# Fitting an antibody to an RNA polymerase alpha C-terminal domain

This site asks a binder to handle two kinds of chemistry at once. Acidic and amide side chains, which are costly to bury without polar partners, lie among leucines and aromatic rings on a mostly helical surface. The target is an RNA polymerase alpha subunit C-terminal domain-containing protein, and the binder is an antibody Fv.

Target sequence: MRATLTREELFLLRTPVGNLPASRKLRRGCAQMGFRTLQEIMELGWGKLIHQQGFTYRWMNELTALLEQYQLLHLLQANPSADYR

Starting antibody: VH: DVQLQESGPSLVKPSQTLSLTCSVTGDSITRDSWSWIRKFPGNRLEYMGYVNPFGSARYNPSLKSRISITRDTSKNQYYLDLNSVTTEDTATYYCANLRRDYWGQGTLVTVSA VL: DIVLTQSPATLSVTPGNSVSLSCRASQSVINLLHWYQQKSHESPRLLIKYASTRESGIPSRFSGSGSGTDFTLSINSVETEDFGMYFCQQLYSVHRTFGGGTKLEIK

Modelled complex:
């Protein structure tokens, strides 16, 4: 089960990456791997994401910088809501 | 060019509310997340919580019932309120943007009768 | 909560020698582990992000390694300005946690 997210956070996750304040490297890697939104990335989680064709740590650094900006990095773990009961 | 400065009382009595202000210059607080961290005597660091670009806050569970982090975008400031303090809340309090490694200089708050 | 255990608590070194500082996590944090330095009367400063990426402006004598639960900060040829506290921090969980710190001091 996902962590409890606000409406604004959900909207961010569903916004096309091209419409986010994302770096050029982040946008290009998303396009190459077939990710349109952050939500699609979150649905994979770390375990599947690191095995995607086209994955690089340089791209991941850009992804984590954007997710840190909004404090959403924890959503890539298998059960991000485990810390909030 | 981005600077953070903590301000507030240096002495608070037990059971009162500790209230601190972080003033941010050189960037707008509306585009990033902003945190409070404290360092206890003995050099232990504790992450307290943050306010994100949408004005939503999340808190360390150990503080959840006592802590509030808010912001005023017109003043480019964000705030810490910690209720019902005890002497165990004596610490140096830092405001920070952890993603960009920006920190205030820290302010020592002593909780004493 | 994810507990980060740093060892040793204190490390005495003669300038010019090399040291390694350990951080062990109670569960895997993948590579979501940062290293900070804090000198007396200063705010913390980020040294290494994501286990092994040196922050801009940090001397090349600092390096980080490890993943999962075991992480190491290495300082080759310690200089006098390196003495102080070193903390690891995980950002895997919704709220970050810090290790207890390692004090690096002159031998």
């Amino acid at each position: 089960m996902r962590a409890t997210l606000t409406r604004e956070e959900l909207f961010l996750l569903r916004t096309p990456v091209g419409n986010l304040p994302a770096s050029r490297k982040l946008r290009r890697g998303c396009a190459q791997m077939g990710f349109r939104t952050l939500q699609e990335i979150m649905e994979l989680g770390w375990g599947k994401l690191i095995h995607q064709q086209g994955f690089t740590y340089r791209w991941m650094n850009e992804l984590t910088a954007l997710l840190e900006q909004y404090q959403l990095l924890h959503l890539l773990q298998a059960n991000p809501s485990a810390d909030y009961r | 060019d981005v600077q953070l400065q903590e301000s507030g009382p240096s002495l608070v009595k037990p059971s009162q509310t500790l209230s601190l202000t972080c003033s941010v210059t050189g960037d707008s607080i509306t585009r990033d997340s902003w945190s409070w961290i404290r360092k206890f005597p003995g050099n232990r660091l504790e992450y307290m919580g943050y306010v994100n670009p949408f004005g939503s806050a999340r808190y360390n569970p150990s503080l959840k019932s006592r802590i509030s982090i808010t912001r005023d975008t017109s003043k480019n400031q964000y705030y810490l309120d910690l209720n019902s303090v005890t002497t165990e809340d004596t610490a140096t309090y830092y405001c920070a943007n952890l993603r960009r490694d920006y920190w205030g200089q820290g302010t020592l708050v002593t909780v004493s009768a | 909560d994810i507990v980060l255990t740093q060892s040793p608590a204190t490390l005495s070194v003669t300038p010019g020698n090399s040291v390694s500082l350990s951080c062990r996590a109670s569960q895997s944090v993948i590579n979501l582990l940062h290293w900070y330095q804090q000198k007396s009367h200063e705010s913390p400063r980020l040294l290494i992000k994501y286990a092994s990426t040196r922050e801009s402006g940090i001397p090349s004598r600092f390096s980080g390694s490890g993943s999962g639960t075991d992480f190491t900060l290495s300082i080759n040829s310690v200089e006098t300005e390196d003495f102080g506290m070193y903390f690891c921090q995980q950002l895997y969980s919704v709220h970050r946690t810090f290790g207890g710190g390692t004090k690096l001091e002159i031998k």

Every structure and every effect on binding described here comes from computation, not measurement. Residues are numbered sequentially along each chain, rather than by an antibody scheme. Each variant is built on and compared with the template, the best design so far.

## 1. What does light-chain L32→F do?

Prediction: The variant scores below the starting template. In CDR-L1, leucine touches both W46 and L73 of the target, whereas phenylalanine keeps only L73. Light-chain Y92 also loses its contact with target Q77. A flat ring probably fits this space less well than a branched aliphatic side chain.

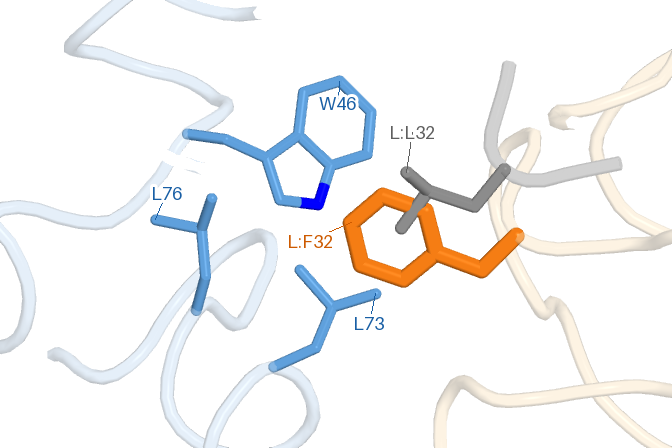
Light-chain L32→F near target W46, L73 and L76, with the old side chain gray, the new one orange and target residues blue. Only one of the repeated predictions is pictured each time, with dashes for its possible hydrogen bonds; the text counts only contacts that most of the models share.

## 2. How does light-chain L32→Y/Y50→W/T53→N fare?

Prediction: Predicted affinity falls, and the antibody docks differently. Light-chain position 32 trades target W46 and L73 for L12 and Y70. In CDR-L2, W50 rests against target E8 and Y70, giving up tyrosine's hydrogen bond to E68, while N53 bonds to E8 where threonine had no steady partner. These new contacts belong to another pose and apparently do not repay those lost.

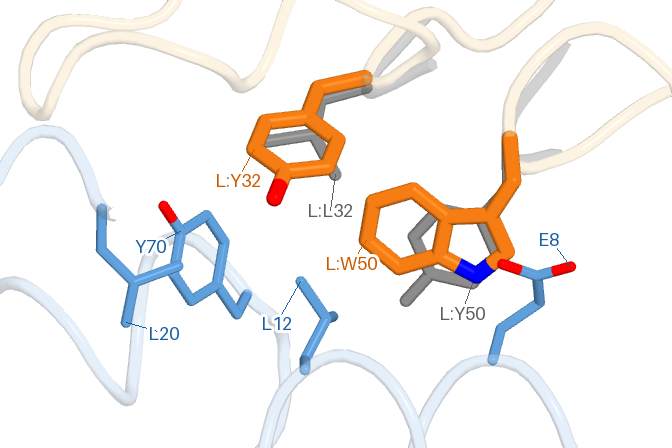
Light-chain Y50→W/L32→Y near target E8, L12 and Y70, with the old binder laid onto the new pose.

## 3. What follows from heavy-chain Y59→I/R99→S with light-chain V94→R?

Prediction: This variant scores far below the template, with no reliable docking. In the template, heavy-chain R99 in CDR-H3 lies against target E68 and Q69, light-chain V94 in CDR-L3 meets H74, and heavy-chain Y59 has no stable contact. Shortening the arginine or putting a charge beside H74 could each be costly.

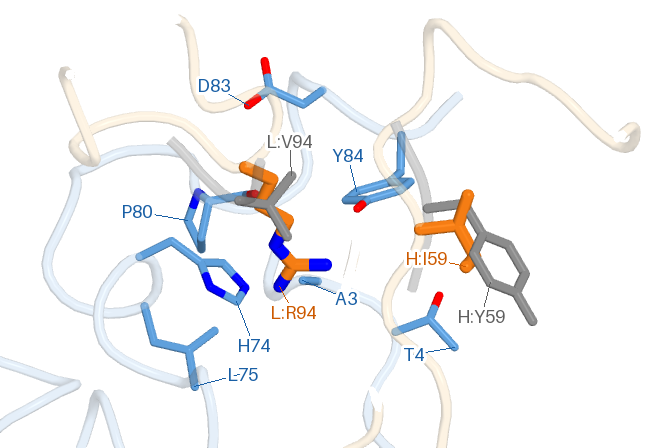
Light-chain V94→R and heavy-chain Y59→I near target T4, H74 and L75, laid onto the template's pose.

## 4. What happens with heavy-chain Y50→N?

Prediction: Predicted affinity rises, and the variant becomes the template. Both side chains at this CDR-H2 position touch target Q71, so the differences lie elsewhere. Heavy-chain R58 gives up a bond to the target's T4 backbone and meets H74, light-chain I30 reaches M60, and light-chain N31 hydrogen-bonds to N61. The smaller amide may let the antibody settle more comfortably around Q71.

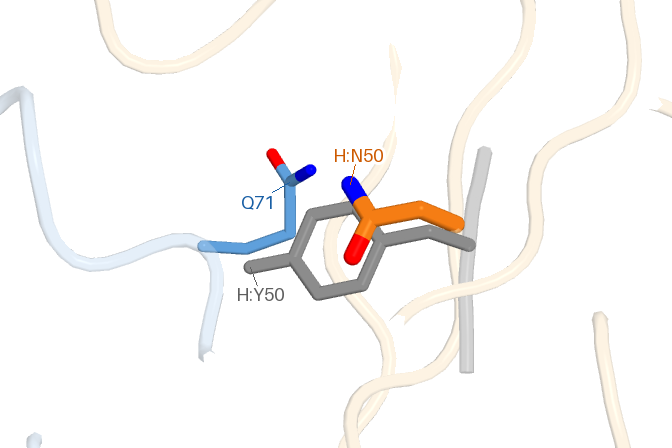
Heavy-chain Y50→N beside target Q71.

## 5. How does heavy-chain S33→Y/N52→M/P53→V compare?

Prediction: It scores above the template, and all three substitutions carry forward. In CDR-H1, S33 hydrogen-bonded to the target's Q69 backbone and touched Q71; Y33 bonds to E68 and covers E68, Q69 and Q71. Tyrosine plausibly suits this spot by offering a broad ring tipped with a hydrogen-bond donor.

In CDR-H2, M52 exchanges asparagine's bonds to target E9 and the Y70 backbone for contact with Q71, while V53 keeps only Y70 of proline's partners. Light-chain Y92 gains contact with target L73 and a backbone bond with H74. No single substitution can be credited.

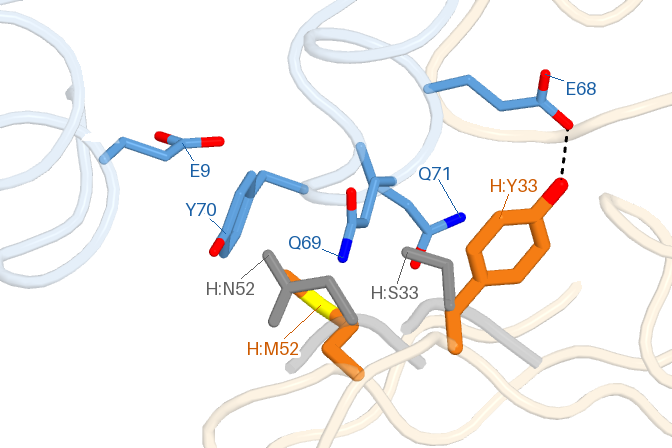
Heavy-chain S33→Y/N52→M near target E9, E68, Q69, Y70 and Q71.

## 6. What comes of heavy-chain R99→H with light-chain H34→K/R96→N?

Prediction: The variant scores above the template and replaces it. Heavy-chain H99 retains arginine's contacts with target E68 and Q69 and adds a hydrogen bond to the A65 backbone. In light-chain CDR-L1, K34 forms a salt bridge with E68, which histidine only grazed. Light-chain R96 in CDR-L3 had just brushed E68 and Q71, and N96 has no steady partner. Better placement of positive charge may explain the gain, although the three effects cannot be separated.

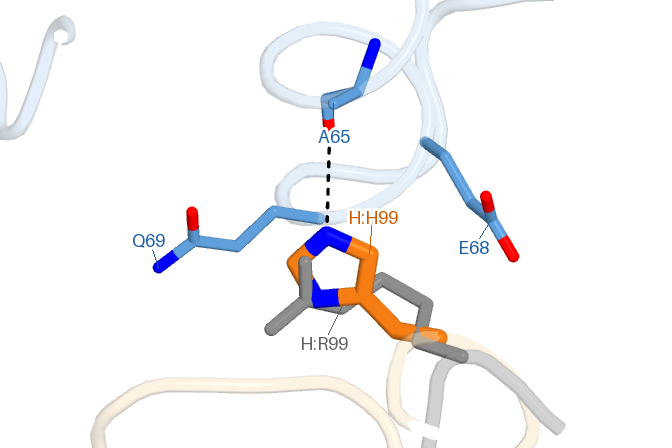
Heavy-chain R99→H beside target A65, E68 and Q69.

## 7. What do heavy-chain Y33→I/R58→P and light-chain L32→F do together?

Prediction: Predicted affinity falls sharply, and no dependable pose emerges. Isoleucine lacks the hydroxyl that heavy-chain Y33 offers target E68. Proline cannot reproduce the salt bridge from heavy-chain R58, in CDR-H2, to E9, or its hydrogen bonds to Q71. Light-chain L32→F, beside target L73, was already unfavorable alone.

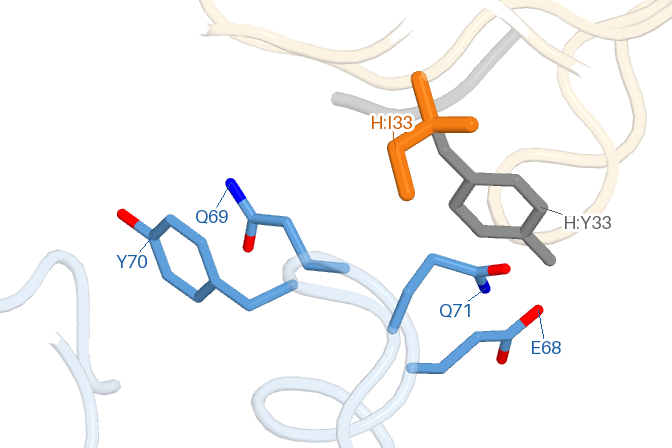
Heavy-chain Y33→I near target E68, Q69 and Q71, laid onto the template's pose.

## 8. What is the effect of light-chain Y92→G?

Prediction: The variant scores far below the template and has no trustworthy pose. This CDR-L3 tyrosine lies against target L73 and H74, pairs its backbone with that of H74, and hydrogen-bonds to the L76 backbone. Glycine removes the ring and probably loosens the loop that presents the backbone bond. As a lone substitution, it shows how much the modelled interface depends on this residue.

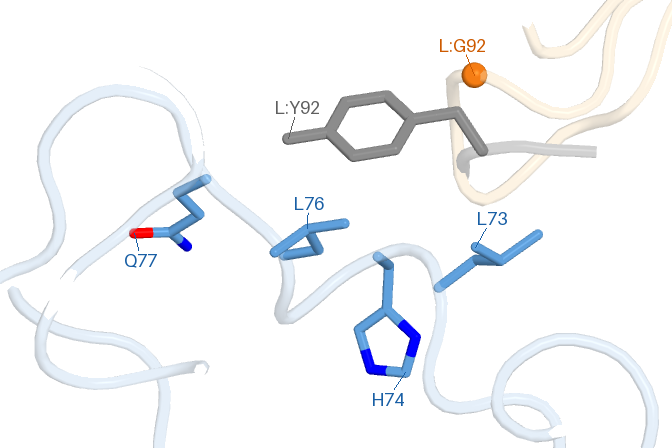
Light-chain Y92→G near target L73, H74, L76 and Q77.

## 9. How does heavy-chain V53→M with light-chain I30→F/Y92→V fare?

Prediction: Predicted affinity falls a long way. Heavy-chain M53 still touches target Y70. In CDR-L1, light-chain F30 keeps W46 and exchanges L76 for I50 and M60, but light-chain V92 only grazes H74. Heavy-chain H99 also loses its bond to target A65. The added hydrophobic contacts seem unable to make up for the missing tyrosine.

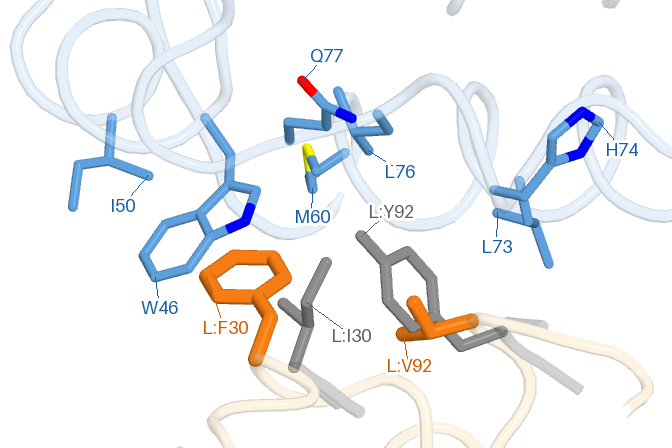
Light-chain I30→F/Y92→V near target W46, I50, M60, L73, H74 and L76.

## 10. What happens with heavy-chain H99→R and light-chain I30→Y/V94→G?

Prediction: The result scores below the template. Heavy-chain R99 still meets target E68 and Q69 but lacks the A65 backbone bond. Light-chain Y30 leaves W46 and L76 for A78, and light-chain G94 loses H74, barely reaching Q71. Each substitution gives up an interaction, so the cost may be shared.

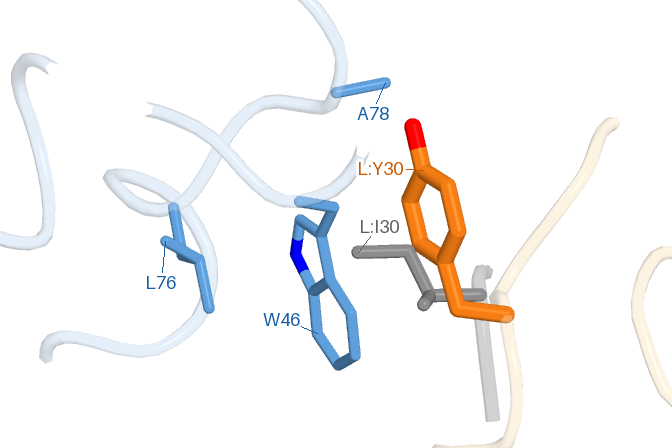
Light-chain I30→Y near target W46, L76 and A78.

## 11. How does heavy-chain F54→N with light-chain Y92→W/V94→E compare?

Prediction: It scores far below the template, and its placement is uncertain. Heavy-chain F54 in CDR-H2 covers target E8, F11 and L12, a largely hydrophobic patch that asparagine is unlikely to suit. In the light chain, tryptophan replaces Y92 with a larger ring lacking a hydroxyl, and E94 puts a charge where valine met target H74. Any of these could contribute.

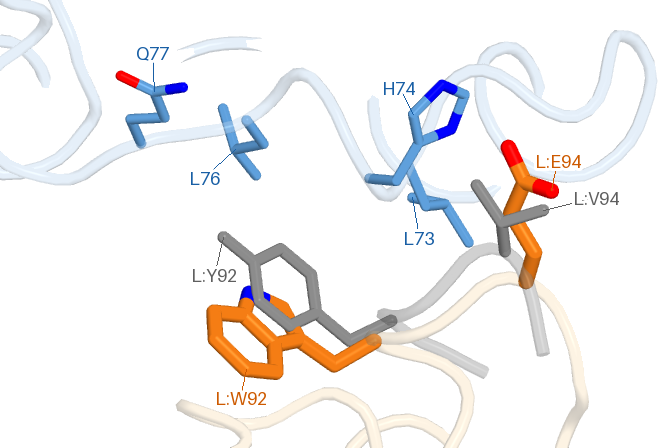
Light-chain Y92→W/V94→E near target L73, H74 and L76, laid onto the template's pose.

## 12. What does heavy-chain Y33→W/R58→Y/H99→N do?

Prediction: Predicted affinity falls steeply, leaving no convincing pose. In the heavy chain, W33 lacks the hydroxyl that bonded to target E68, Y58 has no charge to pair with E9, and N99 may not reach the A65 backbone as histidine does. Being able to form hydrogen bonds is probably insufficient without the matching geometry.

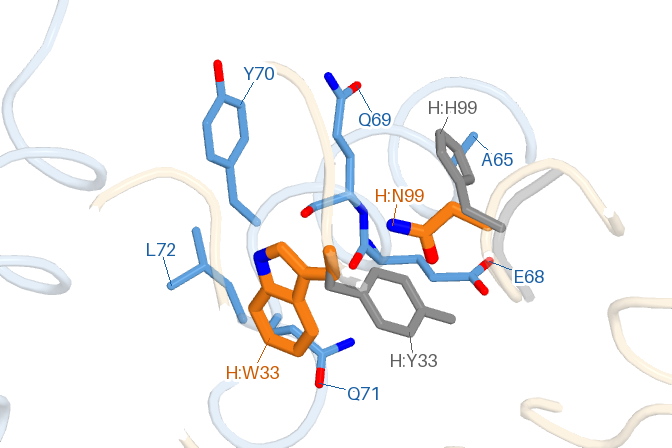
Heavy-chain Y33→W/H99→N near target A65, E68, Q69 and Q71, laid onto the template's pose.

## 13. What follows from heavy-chain V53→L/L98→H with light-chain Y92→S?

Prediction: This variant scores below the template. Heavy-chain L53 keeps target Y70, and heavy-chain position 98, in CDR-H3, skims E68 both before and after. Light-chain S92 scarcely touches L73 and H74, and its neighbor L91 loses target E68 and L73. Serine keeps a hydroxyl but lacks tyrosine's reach and surface, the likeliest source of the loss.

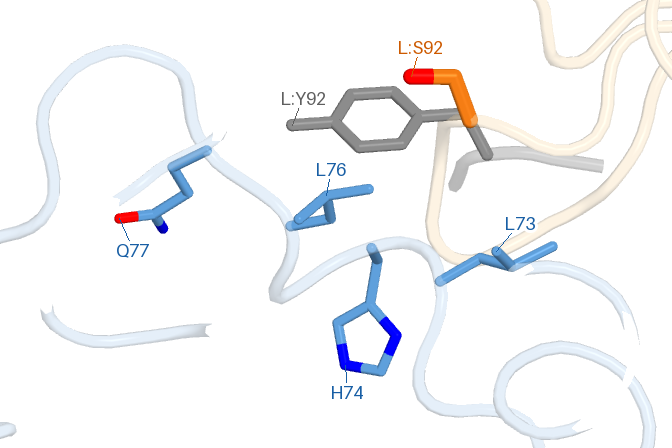
Light-chain Y92→S near target L73, H74 and L76.

## 14. What comes of heavy-chain N50→Y/L98→W with light-chain I30→S?

Prediction: The variant scores far below the template, and docking is unresolved. Heavy-chain N50, which hydrogen-bonds to target Q71 in the template, reverts to the tyrosine that fared less well earlier. Heavy-chain W98 adds bulk near E68, possibly crowding it, while light-chain S30 removes the hydrophobic side chain that met W46 and L76.

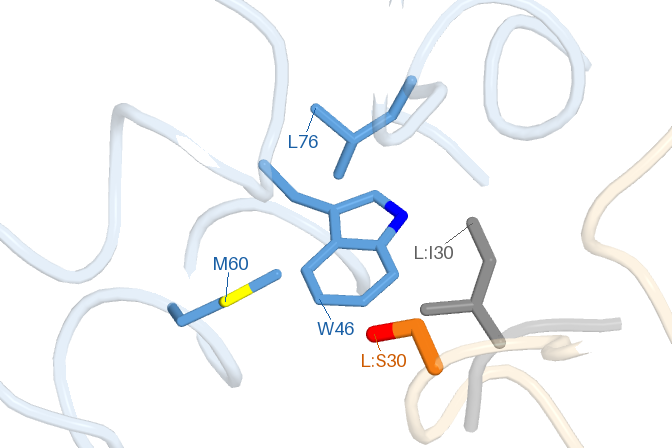
Light-chain I30→S near target W46, M60 and L76.

## 15. What is the effect of heavy-chain Y33→K?

Prediction: A large fall in predicted affinity follows. Although lysine might seem a natural partner for target E68, it bonds to that residue's backbone and forms no salt bridge. Of tyrosine's packing partners, only Q71 remains, and heavy-chain M52 and R58 lose their hold on Q71. This isolated substitution suggests that the ring and hydroxyl matter more here than positive charge.

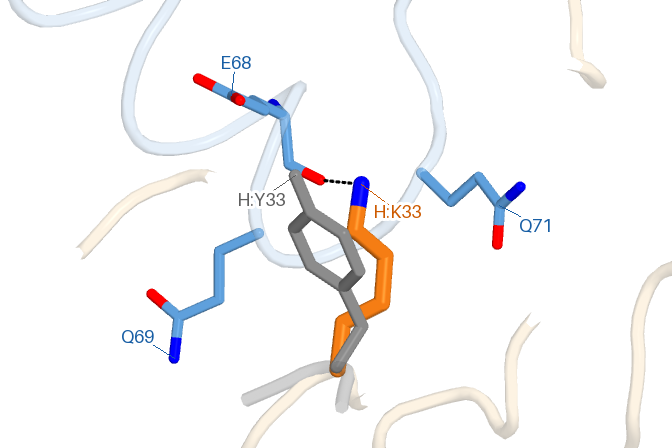
Heavy-chain Y33→K beside target E68, Q69 and Q71.

## 16. How does heavy-chain V53→S/H99→Y with light-chain L91→K fare?

Prediction: It scores far below the template, without a credible pose. Heavy-chain S53 offers target Y70 less hydrophobic surface, and heavy-chain Y99 may be too long to preserve the A65 bond. Light-chain K91 puts a charge where leucine touched E68 and L73, perhaps unhelpfully, since light-chain K34 already pairs with E68.

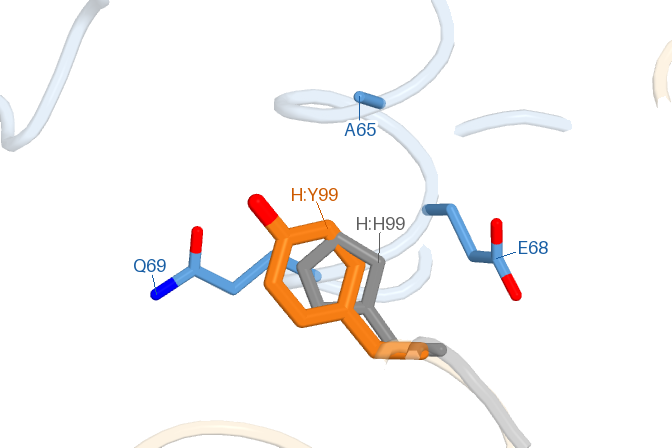
Heavy-chain H99→Y near target A65, E68 and Q69, laid onto the template's pose.

## The resulting design

Variant 6 is the best overall, scoring far above the starting antibody with a confidently modelled interface. It carries heavy-chain S33→Y/Y50→N/N52→M/P53→V/R99→H and light-chain H34→K/R96→N.

Final antibody: VH: DVQLQESGPSLVKPSQTLSLTCSVTGDSITRDYWSWIRKFPGNRLEYMGNVMVFGSARYNPSLKSRISITRDTSKNQYYLDLNSVTTEDTATYYCANLHRDYWGQGTLVTVSA VL: DIVLTQSPATLSVTPGNSVSLSCRASQSVINLLKWYQQKSHESPRLLIKYASTRESGIPSRFSGSGSGTDFTLSINSVETEDFGMYFCQQLYSVHNTFGGGTKLEIK

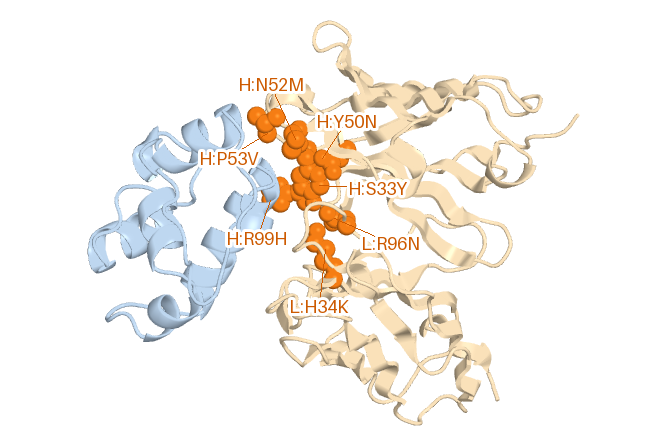
The final complex, with the target pale blue, the binder pale orange and side chains that differ from the start as orange spheres.

## What this target wants from a binder

The predictions favor well-placed polar partners around target E68: hydroxyls from heavy-chain Y33 and light-chain Y50, and a charge from light-chain K34. Heavy-chain N50 and R58 hydrogen-bond to target Q71, R58 also pairs with E9, and heavy-chain H99 reaches the A65 backbone.

Around this center, they favor hydrophobic contact. Light-chain Y92 lies along target L73 and H74, supported by aliphatic light-chain I30, L32, L91 and V94 across W46, L73, H74 and L76. Heavy-chain V53 meets target Y70, and heavy-chain F54 covers F11 and L12.

Single substitutions give the firmest evidence: keep the tyrosines at heavy-chain 33 and light-chain 92, prefer asparagine to tyrosine at heavy-chain 50, and avoid phenylalanine at light-chain 32. Combined substitutions argue more tentatively against removing heavy-chain R58, or placing polar or charged side chains at the hydrophobic contacts.